The target was a cytoplasmic protein from Hyphomicrobiales: MIQRTVLGLSVAMIWIVSAAAQQSAPSYQADPTVYKVIFEDQNFRVIASTWKKGTTDKPHSHSIPFVIYPLTDCTLRLHNPDGTTRENKSLAGTPFSGTTVSSHSAENISESDCQAILVERK

The starting binder was a nanobody, numbered sequentially along its chain: QGQLVESGGGLVQPGGSLRLSCADAGDTFSRSILAWYRQAPGKERELVARILTPDFIRYADFVKGRFTISRDNAKSTLYLQMNSLKPEDTAMYYCARSELINLGRRYWGQGTRVTVSA

Folding the sequences together gives this model.
Amino acid sequence: MIQRTVLGLSVAMIWIVSAAAQQSAPSYQADPTVYKVIFEDQNFRVIASTWKKGTTDKPHSHSIPFVIYPLTDCTLRLHNPDGTTRENKSLAGTPFSGTTVSSHSAENISESDCQAILVERK
Amino acid sequence: QGQLVESGGGLVQPGGSLRLSCADAGDTFSRSILAWYRQAPGKERELVARILTPDFIRYADFVKGRFTISRDNAKSTLYLQMNSLKPEDTAMYYCARSELINLGRRYWGQGTRVTVSA
């Protein structure tokens, strides 16, 4: 007498932890040691940023359009929430458009401290 | 367009000190990044120091703690205290101003000469 062992399909309830917290605080709130608001009016917010050599800032958002004006040559490694990274090399005196993001962190992988001015268009 | 006027240059012996000043007649001094640059004969102009606030300063590597940049917004004046001067510090020294909302535009003074020799 062959007894059939029924492999019961257990429906494992997979708790998918969604990343419901999709947006970090703005840079100047999340990491005020790196990002300091130095001017603000109805139209613009100007942020002075300093990344000490070898440091990584706290996770933060950039939620409005902005321009970055590098004051130093700088290489930042940008860390995304999914664990991917991107390197951004910038030249002193050459501005560029920043990328809006819900959350990332920036690591200074340069040989020296980095400084930049961020100008947000409100 | 606001004028930058440097002073305090001169001839000094190695190991000596000078204090450079830069007076700004413009009305945007307090809202500007201020800097000292230098240019030796046959060399490109190079950053010496830059200041926005006491917590937002940069020195060139060759400064090595010998110079101190400061600003007095009430007097609209930028300073460079230079100590332990060396012959290689011999250059024309310029102050520069960059307004925060127009950082692509930089205003220059006429320069003040620093000569470090025996």
């Amino acid at each position: 007498m062959i007894q059939r062992t029924v492999l019961g399909l257990s429906v494992a309830m997979i708790w998918i932890v969604s990343a419901a917290a999709q947006q970090s605080a703005p840079s100047y709130q999340a990491d005020p040691t790196v990002y300091k608001v130095i001017f603000e009016d109805q139209n613009f917010r100007v942020i002075a940023s300093t990344w000490k050599k070898g440091t990584t800032d706290k996770p933060h958002s950039h939620s409005i359009p902005f321009v970055i004006y590098p004051l130093t040559d700088c290489t930042l490694r940008l860390h995304n929430p999914d664990g991917t990274t991107r390197e951004n090399k910038s030249l002193a005196g050459t501005p560029f458009s920043g990328t809006t993001v819900s959350s990332h962190s920036a690591e200074n992988i340069s040989e020296s401290d980095c400084q930049a001015i961020l100008v947000e268009r409100k | 367009q606001g004028q930058l006027v440097e002073s305090g240059g001169g001839l000094v012996q190695p190991g000596g000190s000078l204090r450079l000043s830069c007076a700004d007649a413009g009305d945007t001094f307090s809202r500007s990044i201020l800097a000292w640059y230098r240019q030796a004969p046959g060399k490109e102009r190079e950053l010496v120091a830059r200041i926005l606030t006491p917590d937002f300063i940069r020195y060139a590597d060759f400064v090595k703690g010998r110079f101190t940049i400061s600003r007095d917004n009430a007097k609209s004046t930028l300073y460079l205290q230079m100590n332990s001067l060396k012959p290689e510090d011999t250059a024309m020294y310029y102050c520069a101003r960059s307004e925060l909302i127009n950082l692509g535009r930089r205003y220059w003074g006429q320069g003040t000469r620093v000569t470090v020799s025996a």

All structures and binding outcomes here were predicted by a model, and none was measured in an experiment.

Let's talk about p.Leu52Asp and p.Leu103Trp, made together in the binder's CDR2 and CDR3. The starting design had no reliable placement on the target, so neither leucine had known contacts. The pair hurt predicted binding. The mutant could not be placed reliably either, and nothing showed whether the new charge, the larger ring or both were responsible.

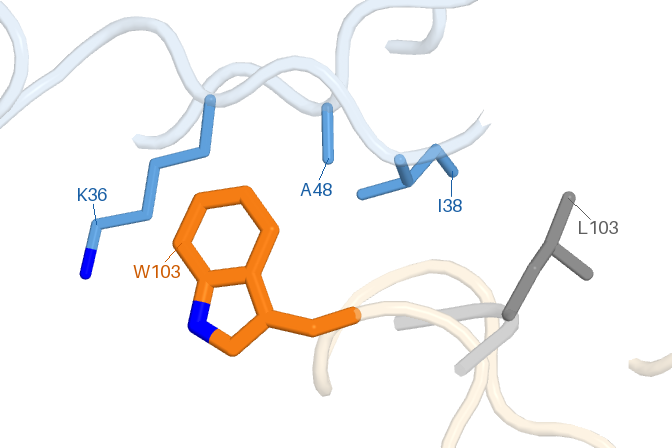
The p.Leu103Trp site near target Lys36, Ile38 and Ala48, with the old binder laid onto the new pose, the old side chain gray, the new one orange and target residues blue. Here and below, any dashes link polar atoms that lie close in one sampled model; a bond that most other predictions lack is treated as absent in the text.

The replacement p.Ile101Tyr put an aromatic ring in place of a branched CDR3 side chain whose partners were unknown. Predicted affinity decreased relative to the start, which remained the working design. No dependable model of the complex emerged to explain the loss.

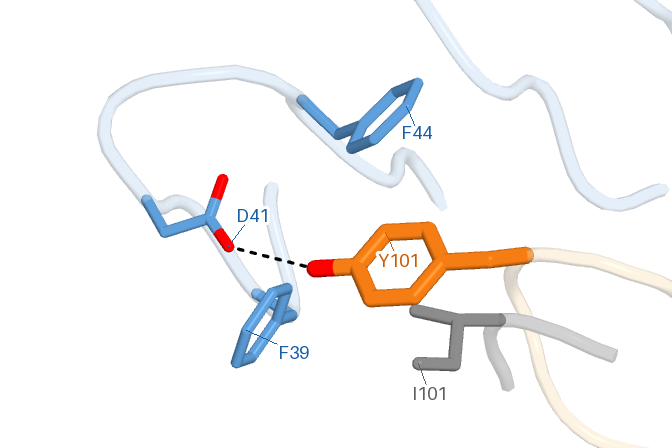
The replacement p.Ile101Tyr beside target Phe39, Asp41 and Phe44.

Another mutant combined p.Leu52Ser in CDR2 with p.Leu100Ile in CDR3, again at leucines without assignable contacts. This double replacement weakened modelled binding. It introduced a small polar residue at one site and moved a side-chain branch at the other, but the pose stayed uncertain and the effects could not be separated.

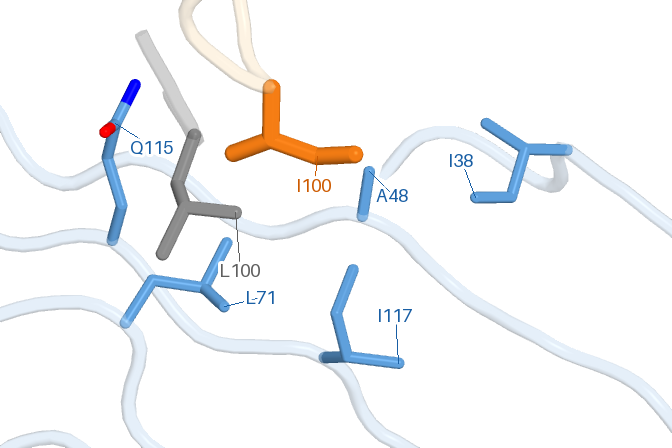
The p.Leu100Ile site with target Ile38, Ala48, Leu71, Gln115 and Ile117, the old binder laid onto the new pose.

The replacements p.Ile33Phe and p.Arg50Ser enlarged a CDR1 side chain and removed a positive charge from CDR2, where the original contacts were likewise unknown. After them, the binder was predicted to hold the target more loosely than the working design did. Its placement was too doubtful to suggest a reason.

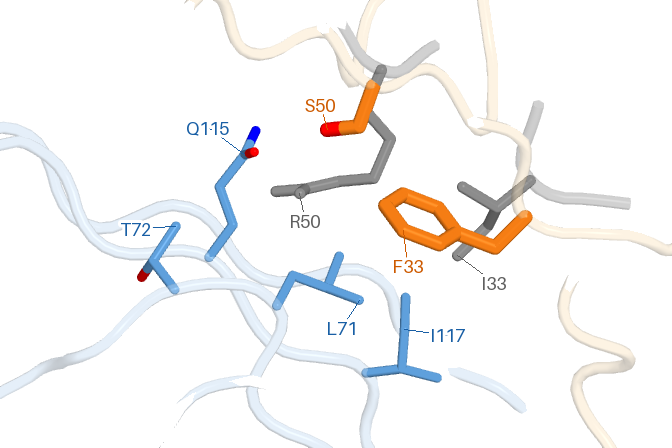
The replacements p.Ile33Phe and p.Arg50Ser with target Leu71, Thr72, Gln115 and Ile117.

Next came p.Phe56Trp, at a CDR2 phenylalanine with no established partners. In this binder, the replacement reduced computed binding. Tryptophan kept the aromatic character while adding bulk, but without a trustworthy pose a poor fit was only a guess.

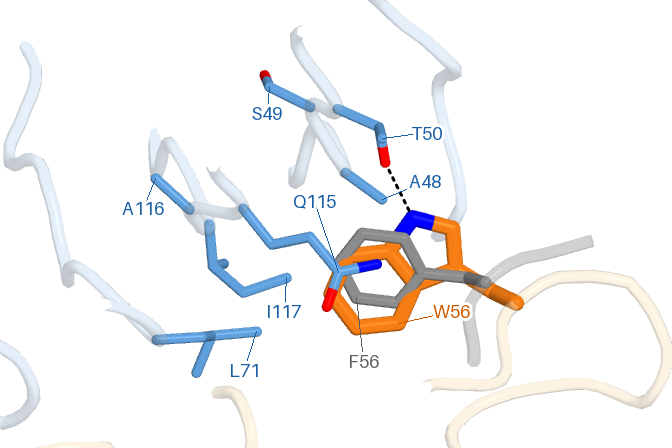
The replacement p.Phe56Trp among target Ala48, Ser49, Thr50, Leu71, Gln115, Ala116 and Ile117.

Let's turn to p.Arg50Lys and p.Leu52Ile, conservative replacements at CDR2 residues whose contacts were still undefined. Together they hurt predicted binding, and the start remained the working design. The complex was again unresolved, although the result suggested that preserving charge and hydrophobicity was not enough at one or both sites.

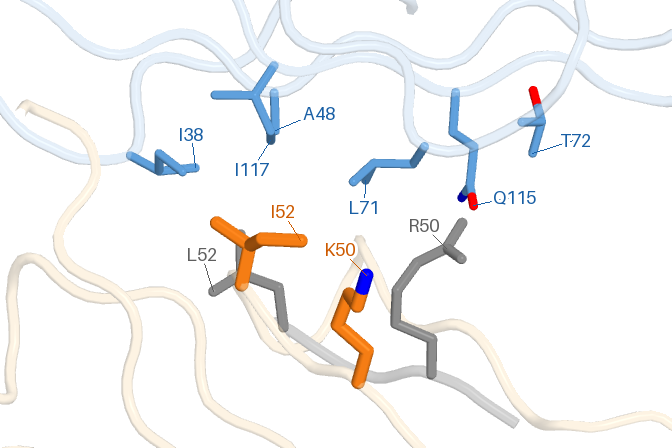
The replacements p.Leu52Ile and p.Arg50Lys with target Ile38, Ala48, Leu71, Thr72, Gln115 and Ile117.

The replacement p.Ile101Leu exchanged a CDR3 isoleucine, with no known partners, for its isomer. Predicted affinity increased, and this mutant became the working design. The binder could now be placed on the target, although Leu101 only grazed target Val46. So light a contact hardly explained the gain. Since tyrosine had fared worse here, the loop may have preferred a moderate aliphatic side chain branched farther from the backbone.

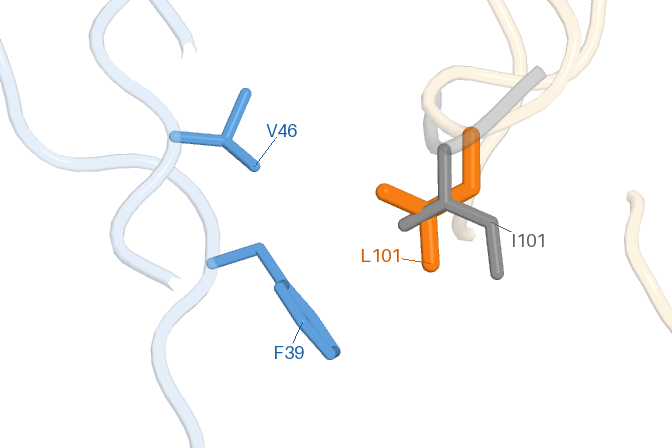
The replacement p.Ile101Leu near target Phe39 and Val46.

On this background, p.Leu100Ile was made alone, at a leucine that rested against target Ile38. This CDR3 replacement strengthened modelled binding and was carried forward. Ile100 kept that contact and also reached target Phe39, so its shape probably suited this hydrophobic stretch of strand better. Its earlier loss alongside p.Leu52Ser might have reflected the serine or the different neighbor at binder position 101.

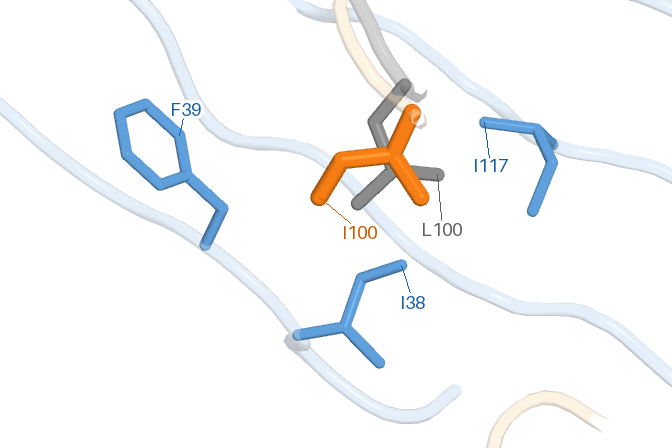
The replacement p.Leu100Ile with target Ile38, Phe39 and Ile117.

The replacement p.Arg50Asp reversed the charge of a CDR2 arginine that hydrogen-bonded to target Gln115. Afterward, the binder was predicted to hold on far more loosely than the working design did, and it no longer had a reliable pose. Aspartate is much shorter than arginine and lacks its hydrogen-bond donors, so it probably could not serve the same role. The earlier losses with serine and lysine fitted a need for arginine, although each came with a second replacement.

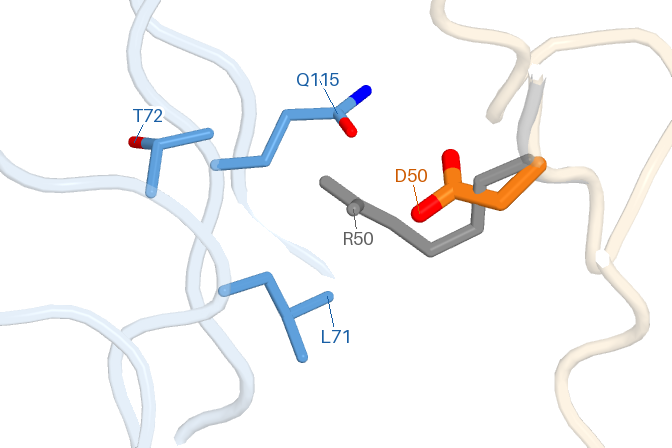
The p.Arg50Asp mutant laid onto the earlier design's pose, with target Leu71, Thr72 and Gln115.

The next mutant carried p.Asp55Leu and p.Leu103Trp. In CDR2, Asp55 had formed a salt bridge with target Lys36. In CDR3, Leu103 had lain against target Tyr69 and Ile117 and made a backbone hydrogen bond to that tyrosine. In this binder, the pair sharply reduced predicted binding and left no credible pose. Losing the salt bridge or crowding the leucine's site could have been responsible. Tryptophan had appeared at 103 in an earlier losing mutant too, but never alone.

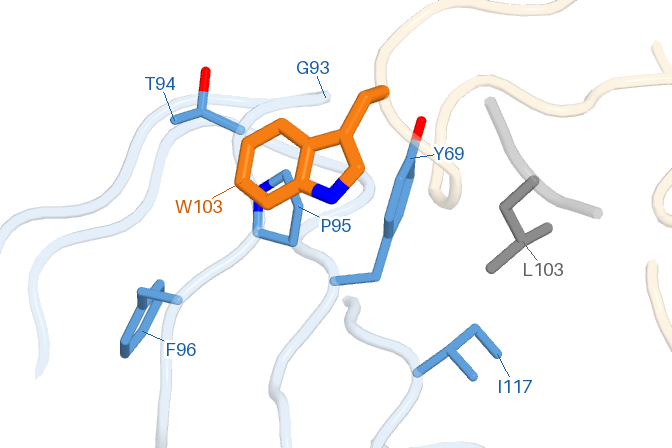
The p.Leu103Trp site, laid onto the earlier design's pose, with target Tyr69, Gly93, Thr94, Pro95, Phe96 and Ile117.

Let's consider p.Ile33Leu with p.Asp55Trp. Binder Ile33 had touched target Leu71 and Ile117, while Asp55 had paired with target Lys36. The combination helped predicted binding and became the working design. Leu33 retained only the Leu71 contact, and Trp55 leaned on Lys36, perhaps using the lysine's hydrocarbon stem. Neither replacement could be credited separately, but the salt bridge appeared dispensable in this setting.

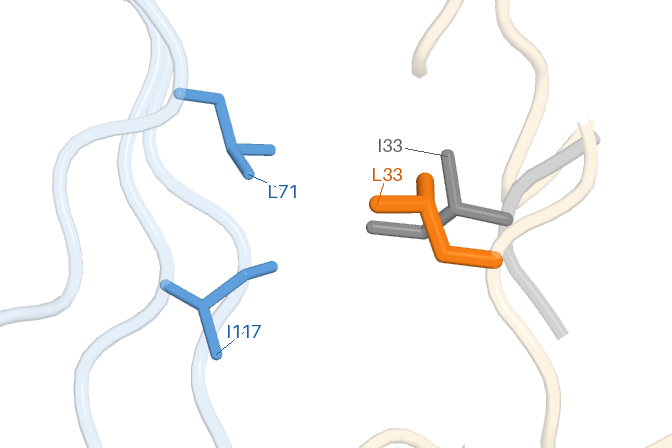
The replacement p.Ile33Leu beside target Leu71 and Ile117.

The replacements p.Trp55Asp and p.Gly104Val removed the tryptophan lying against target Lys36 and gave a side chain to a CDR3 glycine that only brushed target Tyr69. With the working design as reference, computed affinity increased, and both were kept. Val104 nestled against target Tyr69 and Pro95, whereas the restored Asp55 made only glancing contact with Lys36. Elsewhere, binder Ile100 gained contact with target Val46, and binder Leu101 lost a contact it had by then made with target Phe39. Valine filling space beside the tyrosine and proline rings was a plausible source of the gain, though it was not tested alone.

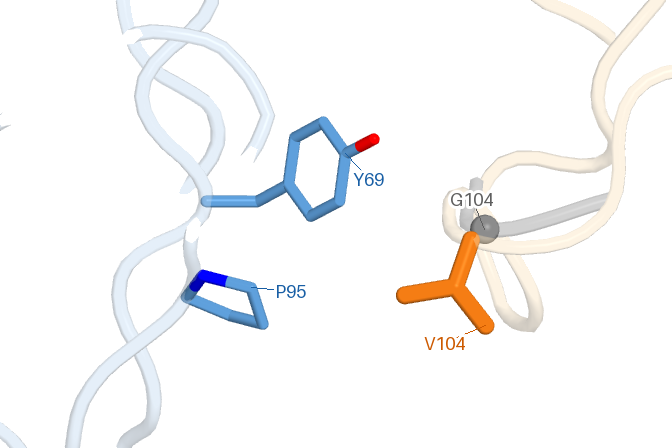
The replacement p.Gly104Val with target Tyr69 and Pro95.

Another mutant paired p.Arg31Asn in CDR1 with p.Ile57Val in CDR2. Arg31 had rested on target Phe39, and Ile57 had made a backbone hydrogen bond to target Gln115. These replacements left predicted binding about as it was and were not adopted. Both new residues preserved those interactions, although binder Arg50 lost a hydrogen bond to the backbone of target Leu71. Valine, branched and nonpolar like isoleucine, probably supported the same backbone shape, and the charge at 31 seemed unnecessary.

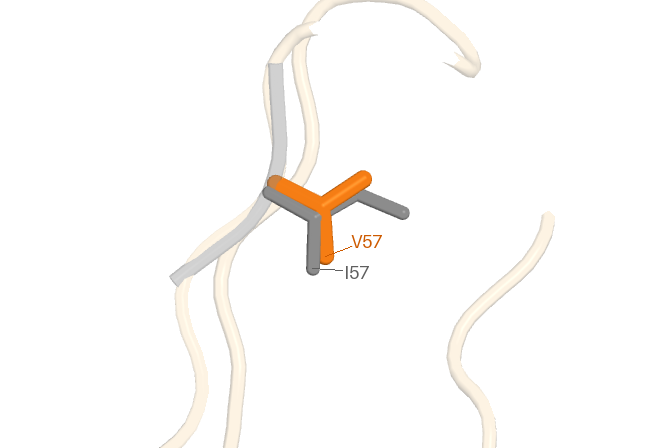
The replacement p.Ile57Val, with no target residue near enough to be drawn.

The same binder residues, with their contacts to target Phe39 and Gln115, were then changed by p.Arg31Val and p.Ile57Ser. This mutant was expected to hold the target far more loosely than the working design did. The local contacts survived, but binder Arg58 lost its hydrogen bond to the backbone of target Asp113, and binder Ile100 came away from target Ile38. The damage therefore seemed indirect. Serine may have supported CDR2 less well than isoleucine or valine, or Val31 may have shifted the neighboring loops.

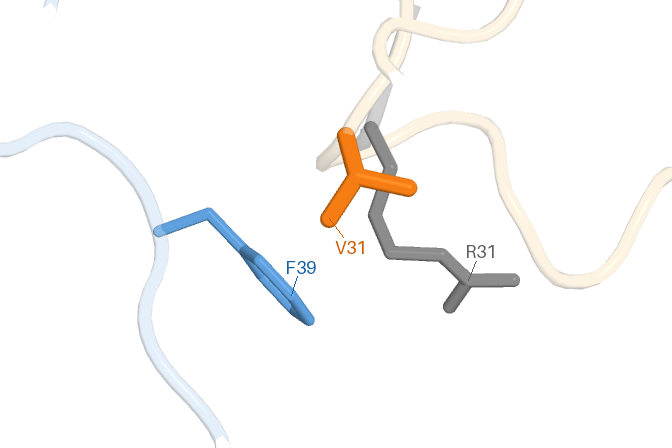
The replacement p.Arg31Val beside target Phe39.

The replacement p.Leu33Phe enlarged the CDR1 leucine that sat against target Leu71. In this binder, it greatly reduced modelled binding, and the complex could no longer be placed with confidence. Isoleucine and leucine had both been accommodated here, so the rigid ring was probably too large. That reading also fitted the earlier loss when Phe33 accompanied p.Arg50Ser.

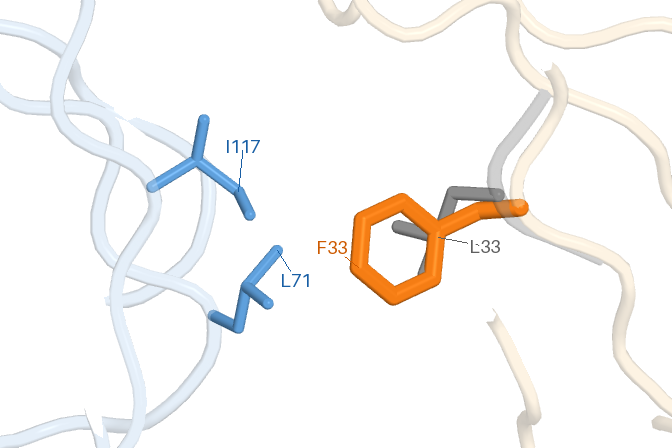
The replacement p.Leu33Phe with target Leu71 and Ile117.

Let's look at p.Arg58Ser with p.Leu103Ile. In CDR2, Arg58 had lain against target Thr72 and hydrogen-bonded to the backbone of target Asp113. Binder Leu103 had contacted target Tyr69 and Ile117, with a backbone hydrogen bond to the tyrosine. The pair hurt predicted binding severely. Ser58 bonded to target Gln115 instead, while binder Arg50 lost its own bond to that glutamine. Ile103 still touched Tyr69 but gave up the backbone bond and the Ile117 contact. Serine's short reach and isoleucine's branch near the backbone could each have contributed.

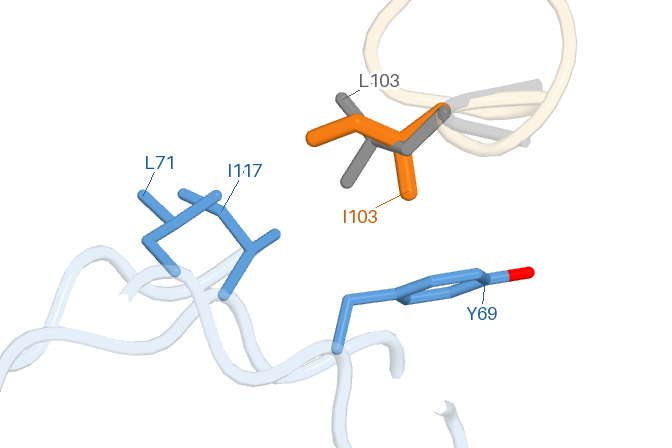
The replacement p.Leu103Ile with target Tyr69, Leu71 and Ile117.

The best design overall carried p.Ile33Leu, p.Leu100Ile, p.Ile101Leu and p.Gly104Val, with position 55 back at aspartate. Its predicted binding was far better than that of the start, and its interface was modelled with moderate confidence.

Its sequence was: QGQLVESGGGLVQPGGSLRLSCADAGDTFSRSLLAWYRQAPGKERELVARILTPDFIRYADFVKGRFTISRDNAKSTLYLQMNSLKPEDTAMYYCARSEILNLVRRYWGQGTRVTVSA

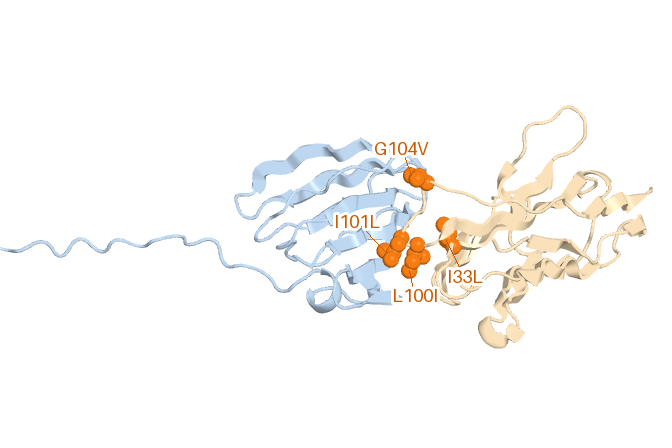
The whole final complex, with the target pale blue, the binder pale orange and the side chains that differ from the start as orange spheres.

Against this target, the predictions favored a CDR3 of medium-sized aliphatic side chains on a largely hydrophobic surface. Binder Ile100 covered target Ile38, Phe39 and Val46, and Leu101 met target Phe44. Binder Leu103 and Val104 shared target Tyr69, reaching target Ile117 and Pro95 respectively. From the other loops, Leu33 met target Leu71, Leu52 met target Ile38, and the Phe56 ring spread over target Ala48, Ser49, Leu71, Gln115 and Ile117.

They also favored long hydrogen-bond donors in CDR2, with Arg50 reaching target Gln115 and the Leu71 backbone, and Arg58 reaching the backbone of target Asp113. Binder position 57 bonded to Gln115 through its backbone and seemed to suit a branched nonpolar residue, while 31 and 55 allowed some variety. The clearest things to avoid in the binder were phenylalanine at 33 and aspartate at 50, followed by tryptophan at 56 and tyrosine at 101. Replacing Leu52, Leu103 or Arg58, or placing valine at 31 or serine at 57, was also disfavored, though only on the evidence of paired replacements.